Student: The target is a DUF3310 domain-containing protein: MTKVVDNVNHPPHYTAGGVECIDAIEAATTDLTGAEAYNTGAAIKYLWRWKMKNGVEDLQKARWYIERLIEGEKTNESNTNC
The starting minibinder is: SKAAAIIAIIKAGDDDGNEEIARLYKKLSPSELEEFAALAAKNGVSTQYVTLLLVFYFADDDDDPEDDFKLFQKLQNVYEEKKEKYKKLLQ

Folding the sequences together gives this model.
């Protein structure tokens, strides 16, 4: 019924010889919804594989998603400690 | 329909189908999105599972992140709206 959900029950770190990227993203976004989950997951994906794929370009993409998350928090920054 | 095809692939659990899911999802019309949301709610497809598929297959390495995010946001808003409607109707 929920084969992907069963993978969420595993620790997110290298506990048995390796964690698949999609399982790590699932664990990291369990408490997130909507754009937060999407942007967090995308950032993790690019950080996971950047050295083996596009290098700095993937870091820049991960940064884009992280900055998106930060901008969302700034919209709520009515109480920012300045 | 594309929505029914996506649900069928999800229920089959075939790892090879995930790219087809993303391709079909990206091409859903507004009415097909409503159909997908209804079928997903009826079949117990979790919001998190849909998000995972979107992350892996819409956030493509070659695509502009801003365009991918806007498409995701549009599709997710429709999905969540329909899911809430069907959840309340299903009792």
All structures and binding outcomes here are computed predictions, not measurements.

Do the binder replacements phenylalanine 56 to methionine in helix 4 and proline 65 to tyrosine in helix 5 raise predicted binding?

Tutor: The starting design, our first reference, has no reliable pose to read contacts from. The pair lowers predicted binding, and no dependable interface emerges to explain why.

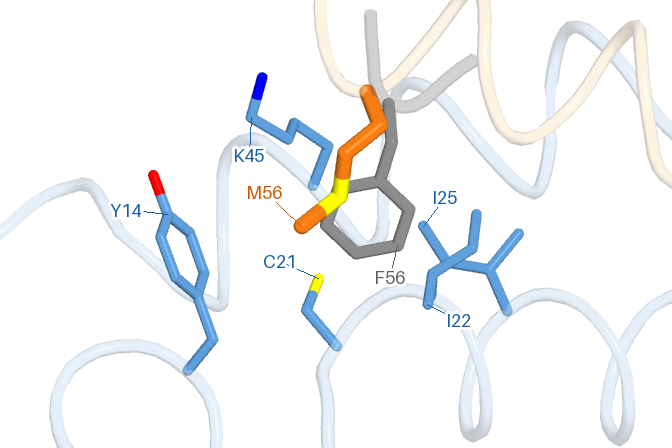
Phenylalanine 56 to methionine, overlaid near target Cys21 and Ile22, with the old side chain gray, the new orange and target residues blue. Dashes in these pictures mark polar contacts in a single prediction; the text follows the consensus of the predictions, so the two can differ.

Student: Rank phenylalanine 56 to tyrosine, aspartate 60 to glutamate, glutamate 66 to alanine and aspartate 68 to glutamate against the reference.

Tutor: Mutant and reference look equivalent in prediction. Placement remains uncertain, and the reference stays.

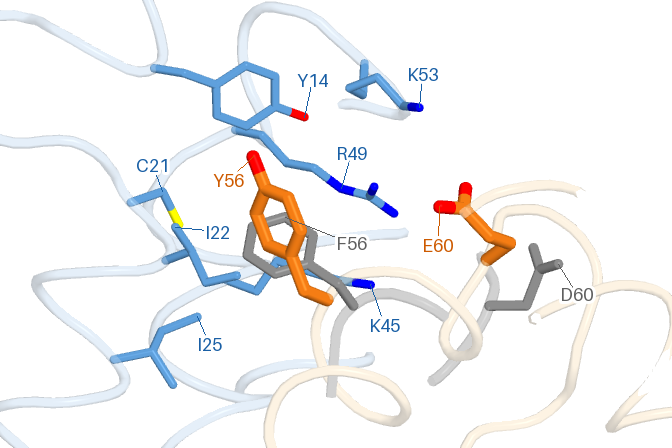
Phenylalanine 56 to tyrosine and aspartate 60 to glutamate, with target Ile22 and Arg49.

Student: Does phenylalanine 56 to methionine with phenylalanine 69 to histidine help, hurt or do neither?

Tutor: It hurts predicted binding, again without trustworthy contacts to interpret.

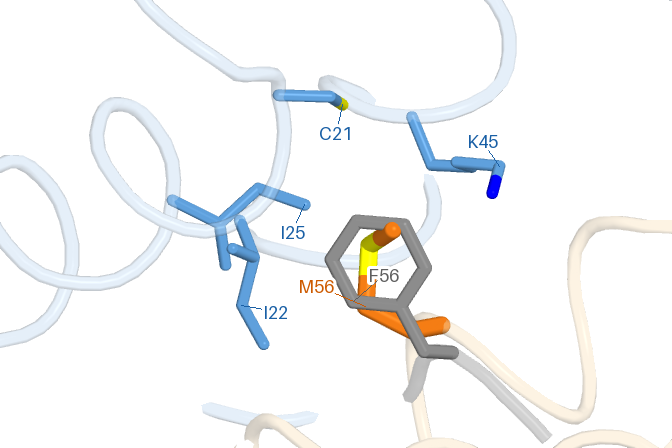
Phenylalanine 56 to methionine, with target Ile22 and Ile25.

Student: Is computed binding tighter or looser with glutamine 48 to tyrosine, valine 55 to threonine, alanine 59 to glutamine and phenylalanine 72 to histidine?

Tutor: Looser, as modelled. The pose is still unsettled, so the cause is unclear.

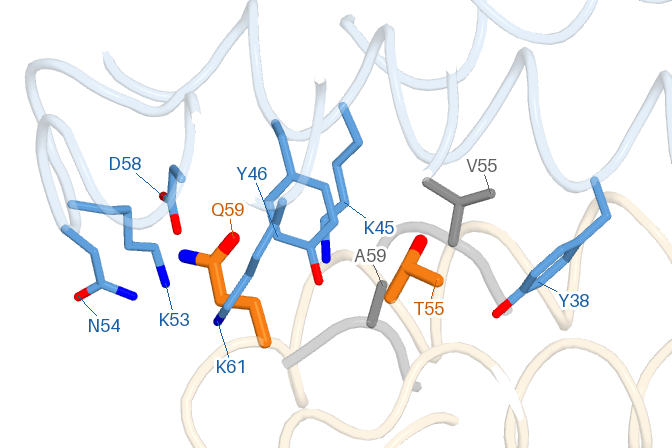
Alanine 59 to glutamine and valine 55 to threonine, overlaid near target Tyr38 and Lys45.

Student: True or false: phenylalanine 56 to tyrosine with alanine 59 to aspartate changes modelled binding very little.

Tutor: False; predicted binding improves, and this becomes the reference. A credible pose appears, with Tyr56 against target Cys21 and Ile22, and loop residue Asp59 salt-bridging target Lys53. Charge pairing may help position the binder, though neither replacement is tested alone.

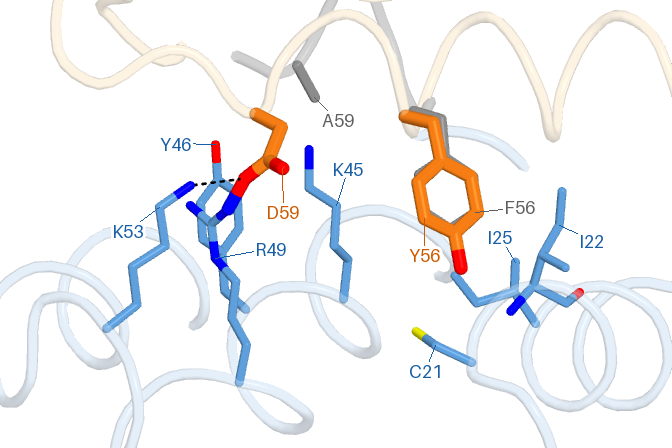
Phenylalanine 56 to tyrosine and alanine 59 to aspartate, with target Ile22 and Lys53.

Student: Do leucine 52 to phenylalanine, valine 55 to alanine, aspartate 61 to methionine and aspartate 63 to lysine raise expected binding?

Tutor: Leu52 rests on target Ile22, Ile25 and Glu26, and Val55 on target Tyr38, Gly41 and Ala42. In the loop, Asp61 hydrogen-bonds to target Asn54, while Asp63 grazes target Lys61. Predicted binding falls and the pose becomes uncertain, perhaps through poorer packing and lost negative charge.

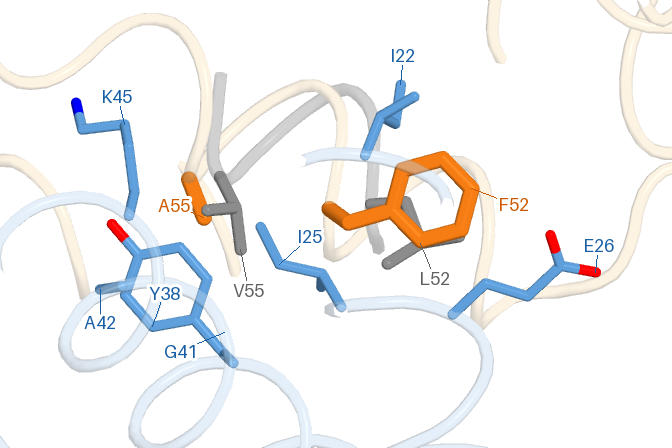
Leucine 52 to phenylalanine and valine 55 to alanine, with target Ile25 and Tyr38.

Student: Which is predicted to bind more strongly, the reference or phenylalanine 58 to glutamate with glutamate 66 to leucine?

Tutor: Phe58 makes a backbone hydrogen bond to target Lys45, and Glu66 leans on target Trp64. The reference is predicted far stronger. The mutant cannot be placed reliably, leaving the cause open.

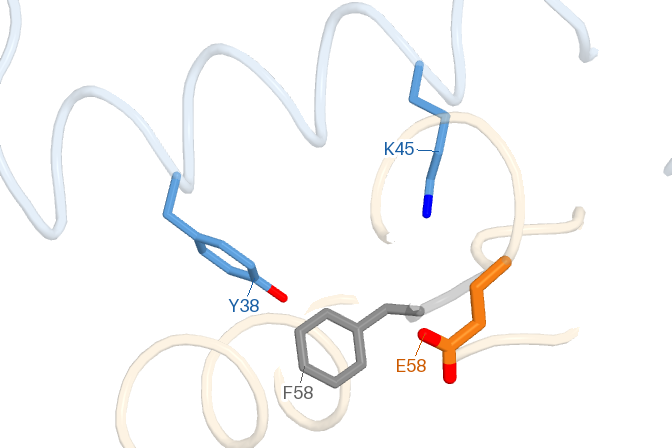
Phenylalanine 58 to glutamate on the reference pose, with target Tyr38 and Lys45.

Student: Rate glutamine 48 to isoleucine, aspartate 61 to tyrosine, glutamate 66 to phenylalanine and phenylalanine 72 to valine.

Tutor: Gln48 hydrogen-bonds to the target's Glu26 backbone and Asp61 to its Asn54; Glu66 touches its Trp64, and Phe72 its Gly34 and Tyr38. The set badly hurts predicted binding. No clear pose survives, possibly because both hydrogen bonding and aromatic packing suffer.

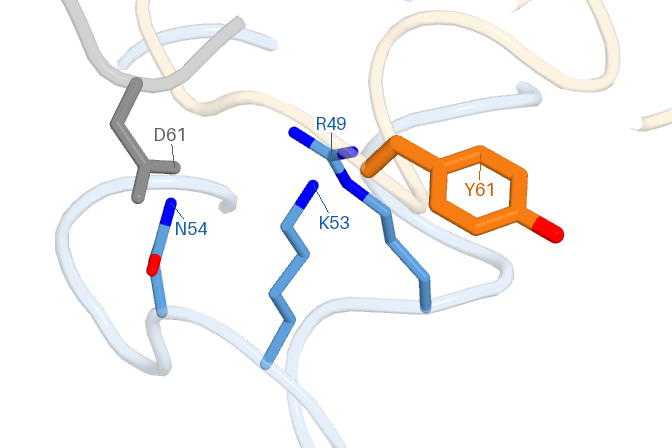
Aspartate 61 to tyrosine on the reference pose, with target Lys53 and Asn54.

Student: Do leucine 52 to glutamine, aspartate 60 to glutamine, aspartate 61 to threonine and phenylalanine 69 to arginine tighten or loosen predicted binding?

Tutor: Leu52 covers target Ile22 and Ile25, the aspartates lie by target Lys61 and Asn54, and Phe69 meets target Ala35, Tyr38 and Trp64. Computed binding is far looser, with no settled pose. Polar side chains probably suit those nonpolar patches poorly.

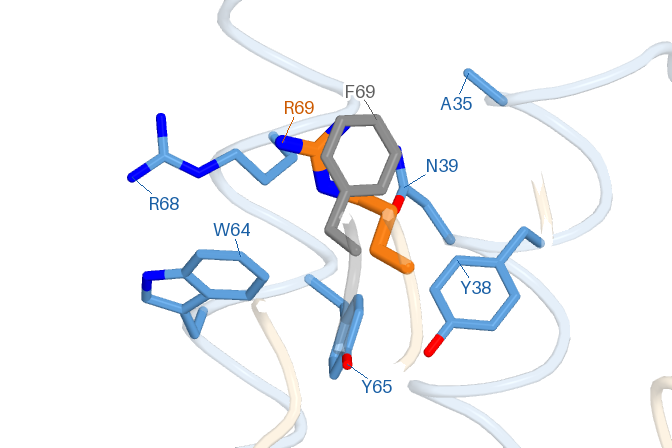
Phenylalanine 69 to arginine, with target Tyr38 and Trp64.

Student: True or false: glycine 17 to aspartate, leucine 52 to isoleucine, tyrosine 56 to phenylalanine and leucine 71 to glutamate change little.

Tutor: Only Leu52 and Tyr56 make steady contact, around target Ile22. True, as predicted, so the reference stays. Ile52 keeps target Ile25 and Glu26, and Phe56 keeps target Cys21 and Ile22, suggesting the tyrosine hydroxyl is dispensable here.

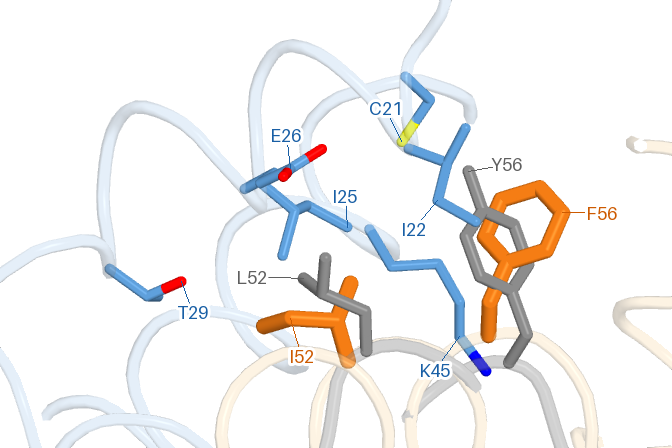
Tyrosine 56 to phenylalanine and leucine 52 to isoleucine, with target Ile22 and Ile25.

Student: Do asparagine 18 to isoleucine, glutamate 19 to lysine, threonine 47 to glutamate and leucine 54 to serine raise computed binding?

Tutor: Asn18 brushes target Ile22 and Leu54 target Tyr38; the others lack steady contacts. Predicted binding rises, making this the reference. From helix 2, Ile18 and Lys19 pack against target Ile22, and Lys19 salt-bridges target Glu20. Glu47 hydrogen-bonds to the target's Gly34 backbone, and Ser54 meets its Tyr38. Added packing and the charge reversal plausibly contribute.

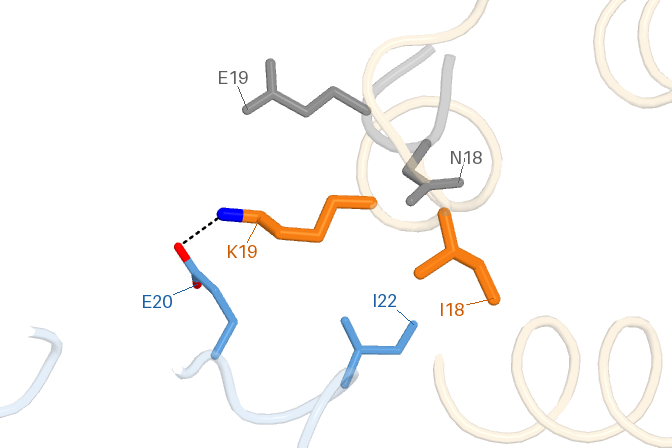
Glutamate 19 to lysine and asparagine 18 to isoleucine, overlaid near target Glu20 and Ile22.

Student: Rank isoleucine 18 to leucine, threonine 51 to alanine, aspartate 61 to tyrosine and glutamate 66 to phenylalanine against the reference.

Tutor: Ile18 touches the target's Ile22, Thr51 its Ala37 and Tyr38, and Glu66 its Trp64; Asp61 now salt-bridges its Arg49 and Lys53. The reference is predicted much stronger. The mutant's placement is doubtful, perhaps partly because tyrosine cannot keep those bridges.

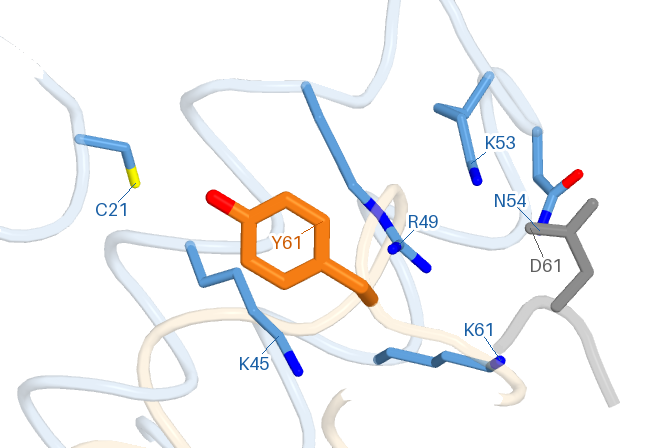
Aspartate 61 to tyrosine on the reference pose, with target Arg49 and Lys53.

Student: Rate lysine 19 to arginine, glutamate 47 to leucine, tyrosine 56 to arginine and phenylalanine 72 to aspartate.

Tutor: In order, the old residues engage target Glu20, Gly34, Ile22 and Tyr38. The set hurts modelled binding severely, leaving no dependable pose. Trading two packed rings for charges is a likely cost.

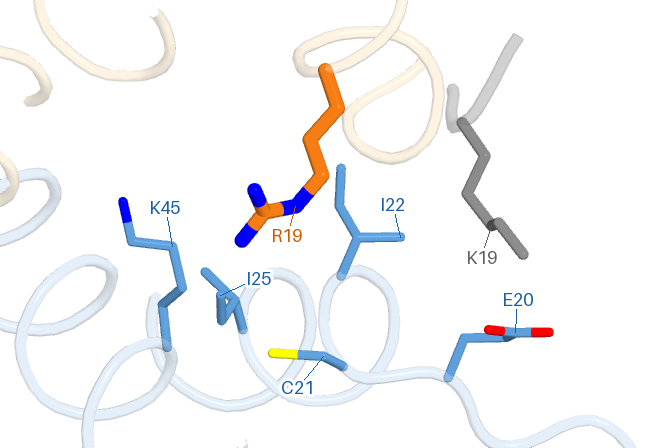
Lysine 19 to arginine on the reference pose, with target Glu20 and Ile22.

Student: Is modelled binding tighter or looser with leucine 52 to methionine and phenylalanine 69 to tryptophan?

Tutor: Leu52 contacts target Ile25 and Glu26; Phe69 contacts target Ala35, Tyr38, Asn39 and Trp64. Looser, by prediction. Met52 exchanges target Ile25 for Ile22, and Trp69 adds target Arg68, so greater reach apparently need not mean better fit.

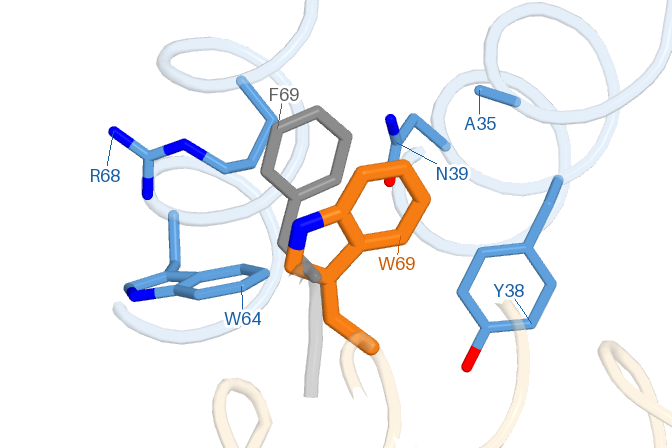
Phenylalanine 69 to tryptophan, with target Trp64 and Arg68.

Student: True or false: valine 55 to asparagine with glutamine 76 to glutamate changes little.

Tutor: Val55 nestles against target Tyr38, Gly41 and Lys45, and Gln76 against target Gly34. False; predicted binding deteriorates sharply and the pose becomes unreliable. Burying a polar amide in valine's place may be costly.

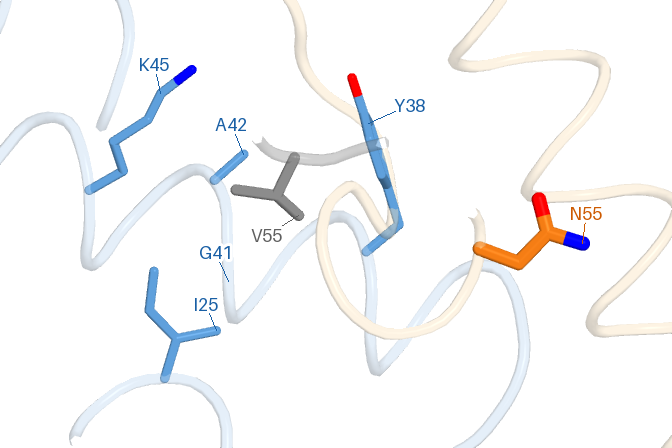
Valine 55 to asparagine on the reference pose, with target Tyr38 and Gly41.

Student: Do leucine 52 to phenylalanine, aspartate 59 to asparagine, aspartate 63 to glycine and aspartate 68 to glycine raise expected binding?

Tutor: Leu52 touches target Ile25 and Glu26, Asp59 salt-bridges target Arg49, and the others only skim the target. Predicted binding drops. Phe52 swaps target Ile25 for Ile22, while Asn59 hydrogen-bonds to target Tyr38 and Tyr65. Those bonds may not repay the lost charge.

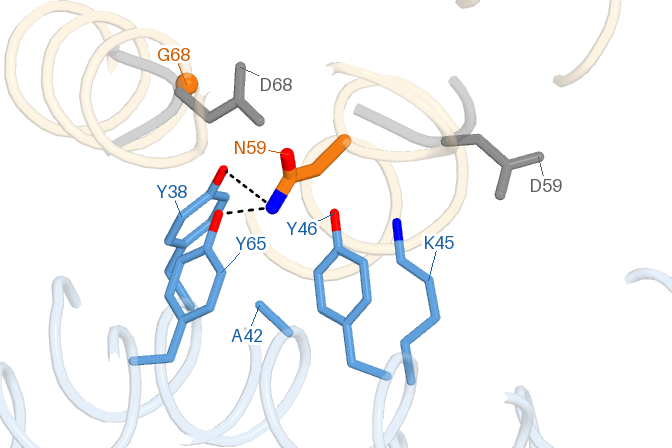
Aspartate 59 to asparagine and aspartate 68 to glycine, overlaid near target Tyr38 and Tyr65.

Student: Rank alanine 4 to leucine, valine 55 to isoleucine, phenylalanine 69 to leucine and glutamine 76 to histidine against the reference.

Tutor: Ala4 has no steady contact; Val55 and Phe69 both touch target Tyr38, and Gln76 target Gly34. The mutant is predicted far stronger and becomes the reference. Ile55 additionally reaches target Ile25, Leu69 keeps target Tyr38 and Trp64, and His76 keeps target Gly34. Better nonpolar fit may outweigh the loss of Asp59's and Asp61's bridges to target Arg49, though no replacement is isolated.

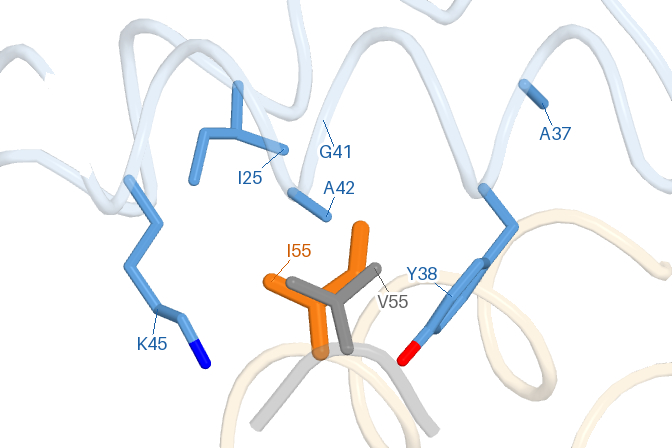
Valine 55 to isoleucine, with target Ile25 and Tyr38.

Student: Does glutamine 48 to lysine with asparagine 77 to alanine help, hurt or do neither?

Tutor: Gln48 hydrogen-bonds to the target's Thr29 and Glu26 backbone; Asn77 has no lasting contact. The pair greatly hurts predicted binding. Lys48 bonds to the backbone of target Thr29 and Leu32, and the binder shifts, losing contacts made by its Ile18, Lys19 and Glu47. The longer lysine may pull it out of register.

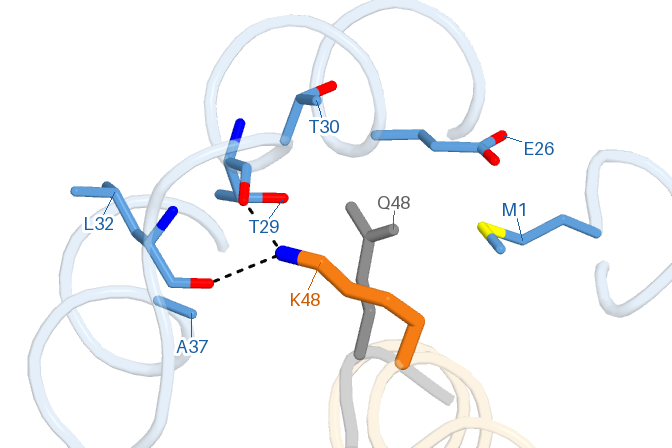
Glutamine 48 to lysine, with target Glu26, Thr29 and Leu32.

Student: Do lysine 19 to glutamate, tyrosine 25 to phenylalanine, leucine 52 to isoleucine and leucine 69 to phenylalanine tighten or loosen computed binding?

Tutor: Lys19 now salt-bridges the target's Asp23, Leu52 covers its Ile22, Ile25 and Glu26, and Leu69 its Tyr38 and Trp64; binder Tyr25 lacks steady contact. Predicted binding loosens. Phe69 touches more residues, but Ile52 loses target Ile25, and Glu19 sits near target Glu20, probably repelling it.

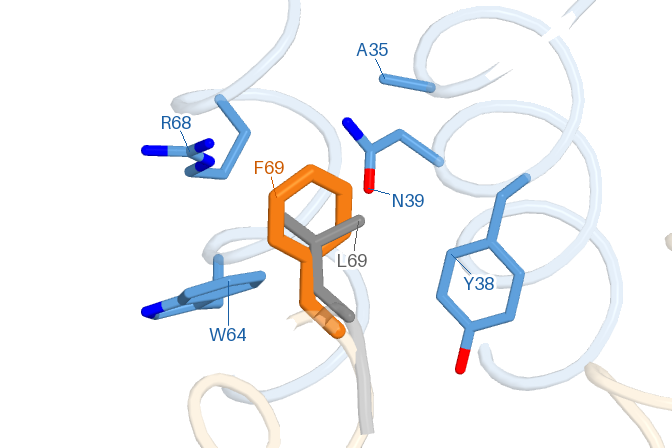
Leucine 69 to phenylalanine, with target Tyr38 and Trp64.

Student: Which design is best overall?

Tutor: The mutant that introduces Leu4, Ile55, Leu69 and His76, carrying forward Tyr56, Asp59, Ile18, Lys19, Glu47 and Ser54. It is predicted to bind far better than the start, with moderate confidence in its interface: SKALAIIAIIKAGDDDGIKEIARLYKKLSPSELEEFAALAAKNGVSEQYVTLLSIYYFDDDDDDPEDDLKLFQKLHNVYEEKKEKYKKLLQ

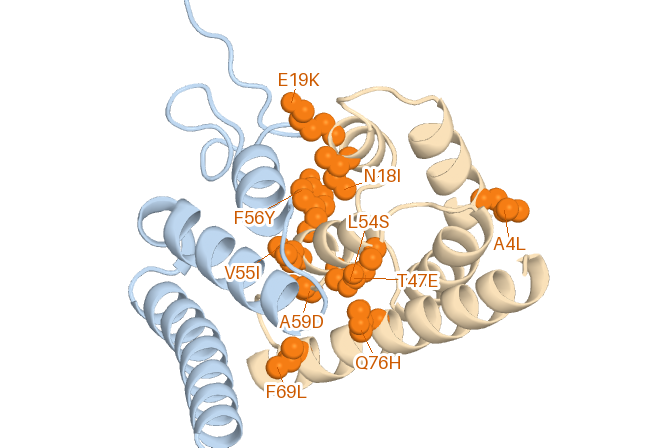
The final complex, target pale blue and binder pale orange, with side chains changed from the start as orange spheres.

Student: What does this target want from a binder?

Tutor: The predictions favor nonpolar packing: binder Ile18, Leu52 and Ile55 across target Ile22 and Ile25, and binder Ile55, Phe58, Leu69 and Phe72 around target Tyr38. Binder Pro65, Glu66 and Leu69 cover target Trp64.

Around that core, they favor positive charge at binder position 19, facing target Glu20 and Asp23, and hydrogen bonds from binder Glu47 and Gln48. They also favor an acidic binder loop, whose Asp60 pairs with target Lys45 and Arg49.

Because replacements come in groups, the warnings are inferences: avoid polar side chains at binder positions 55, 69 and 72, extra bulk at 52, lysine at 48, and stripping acids from the loop.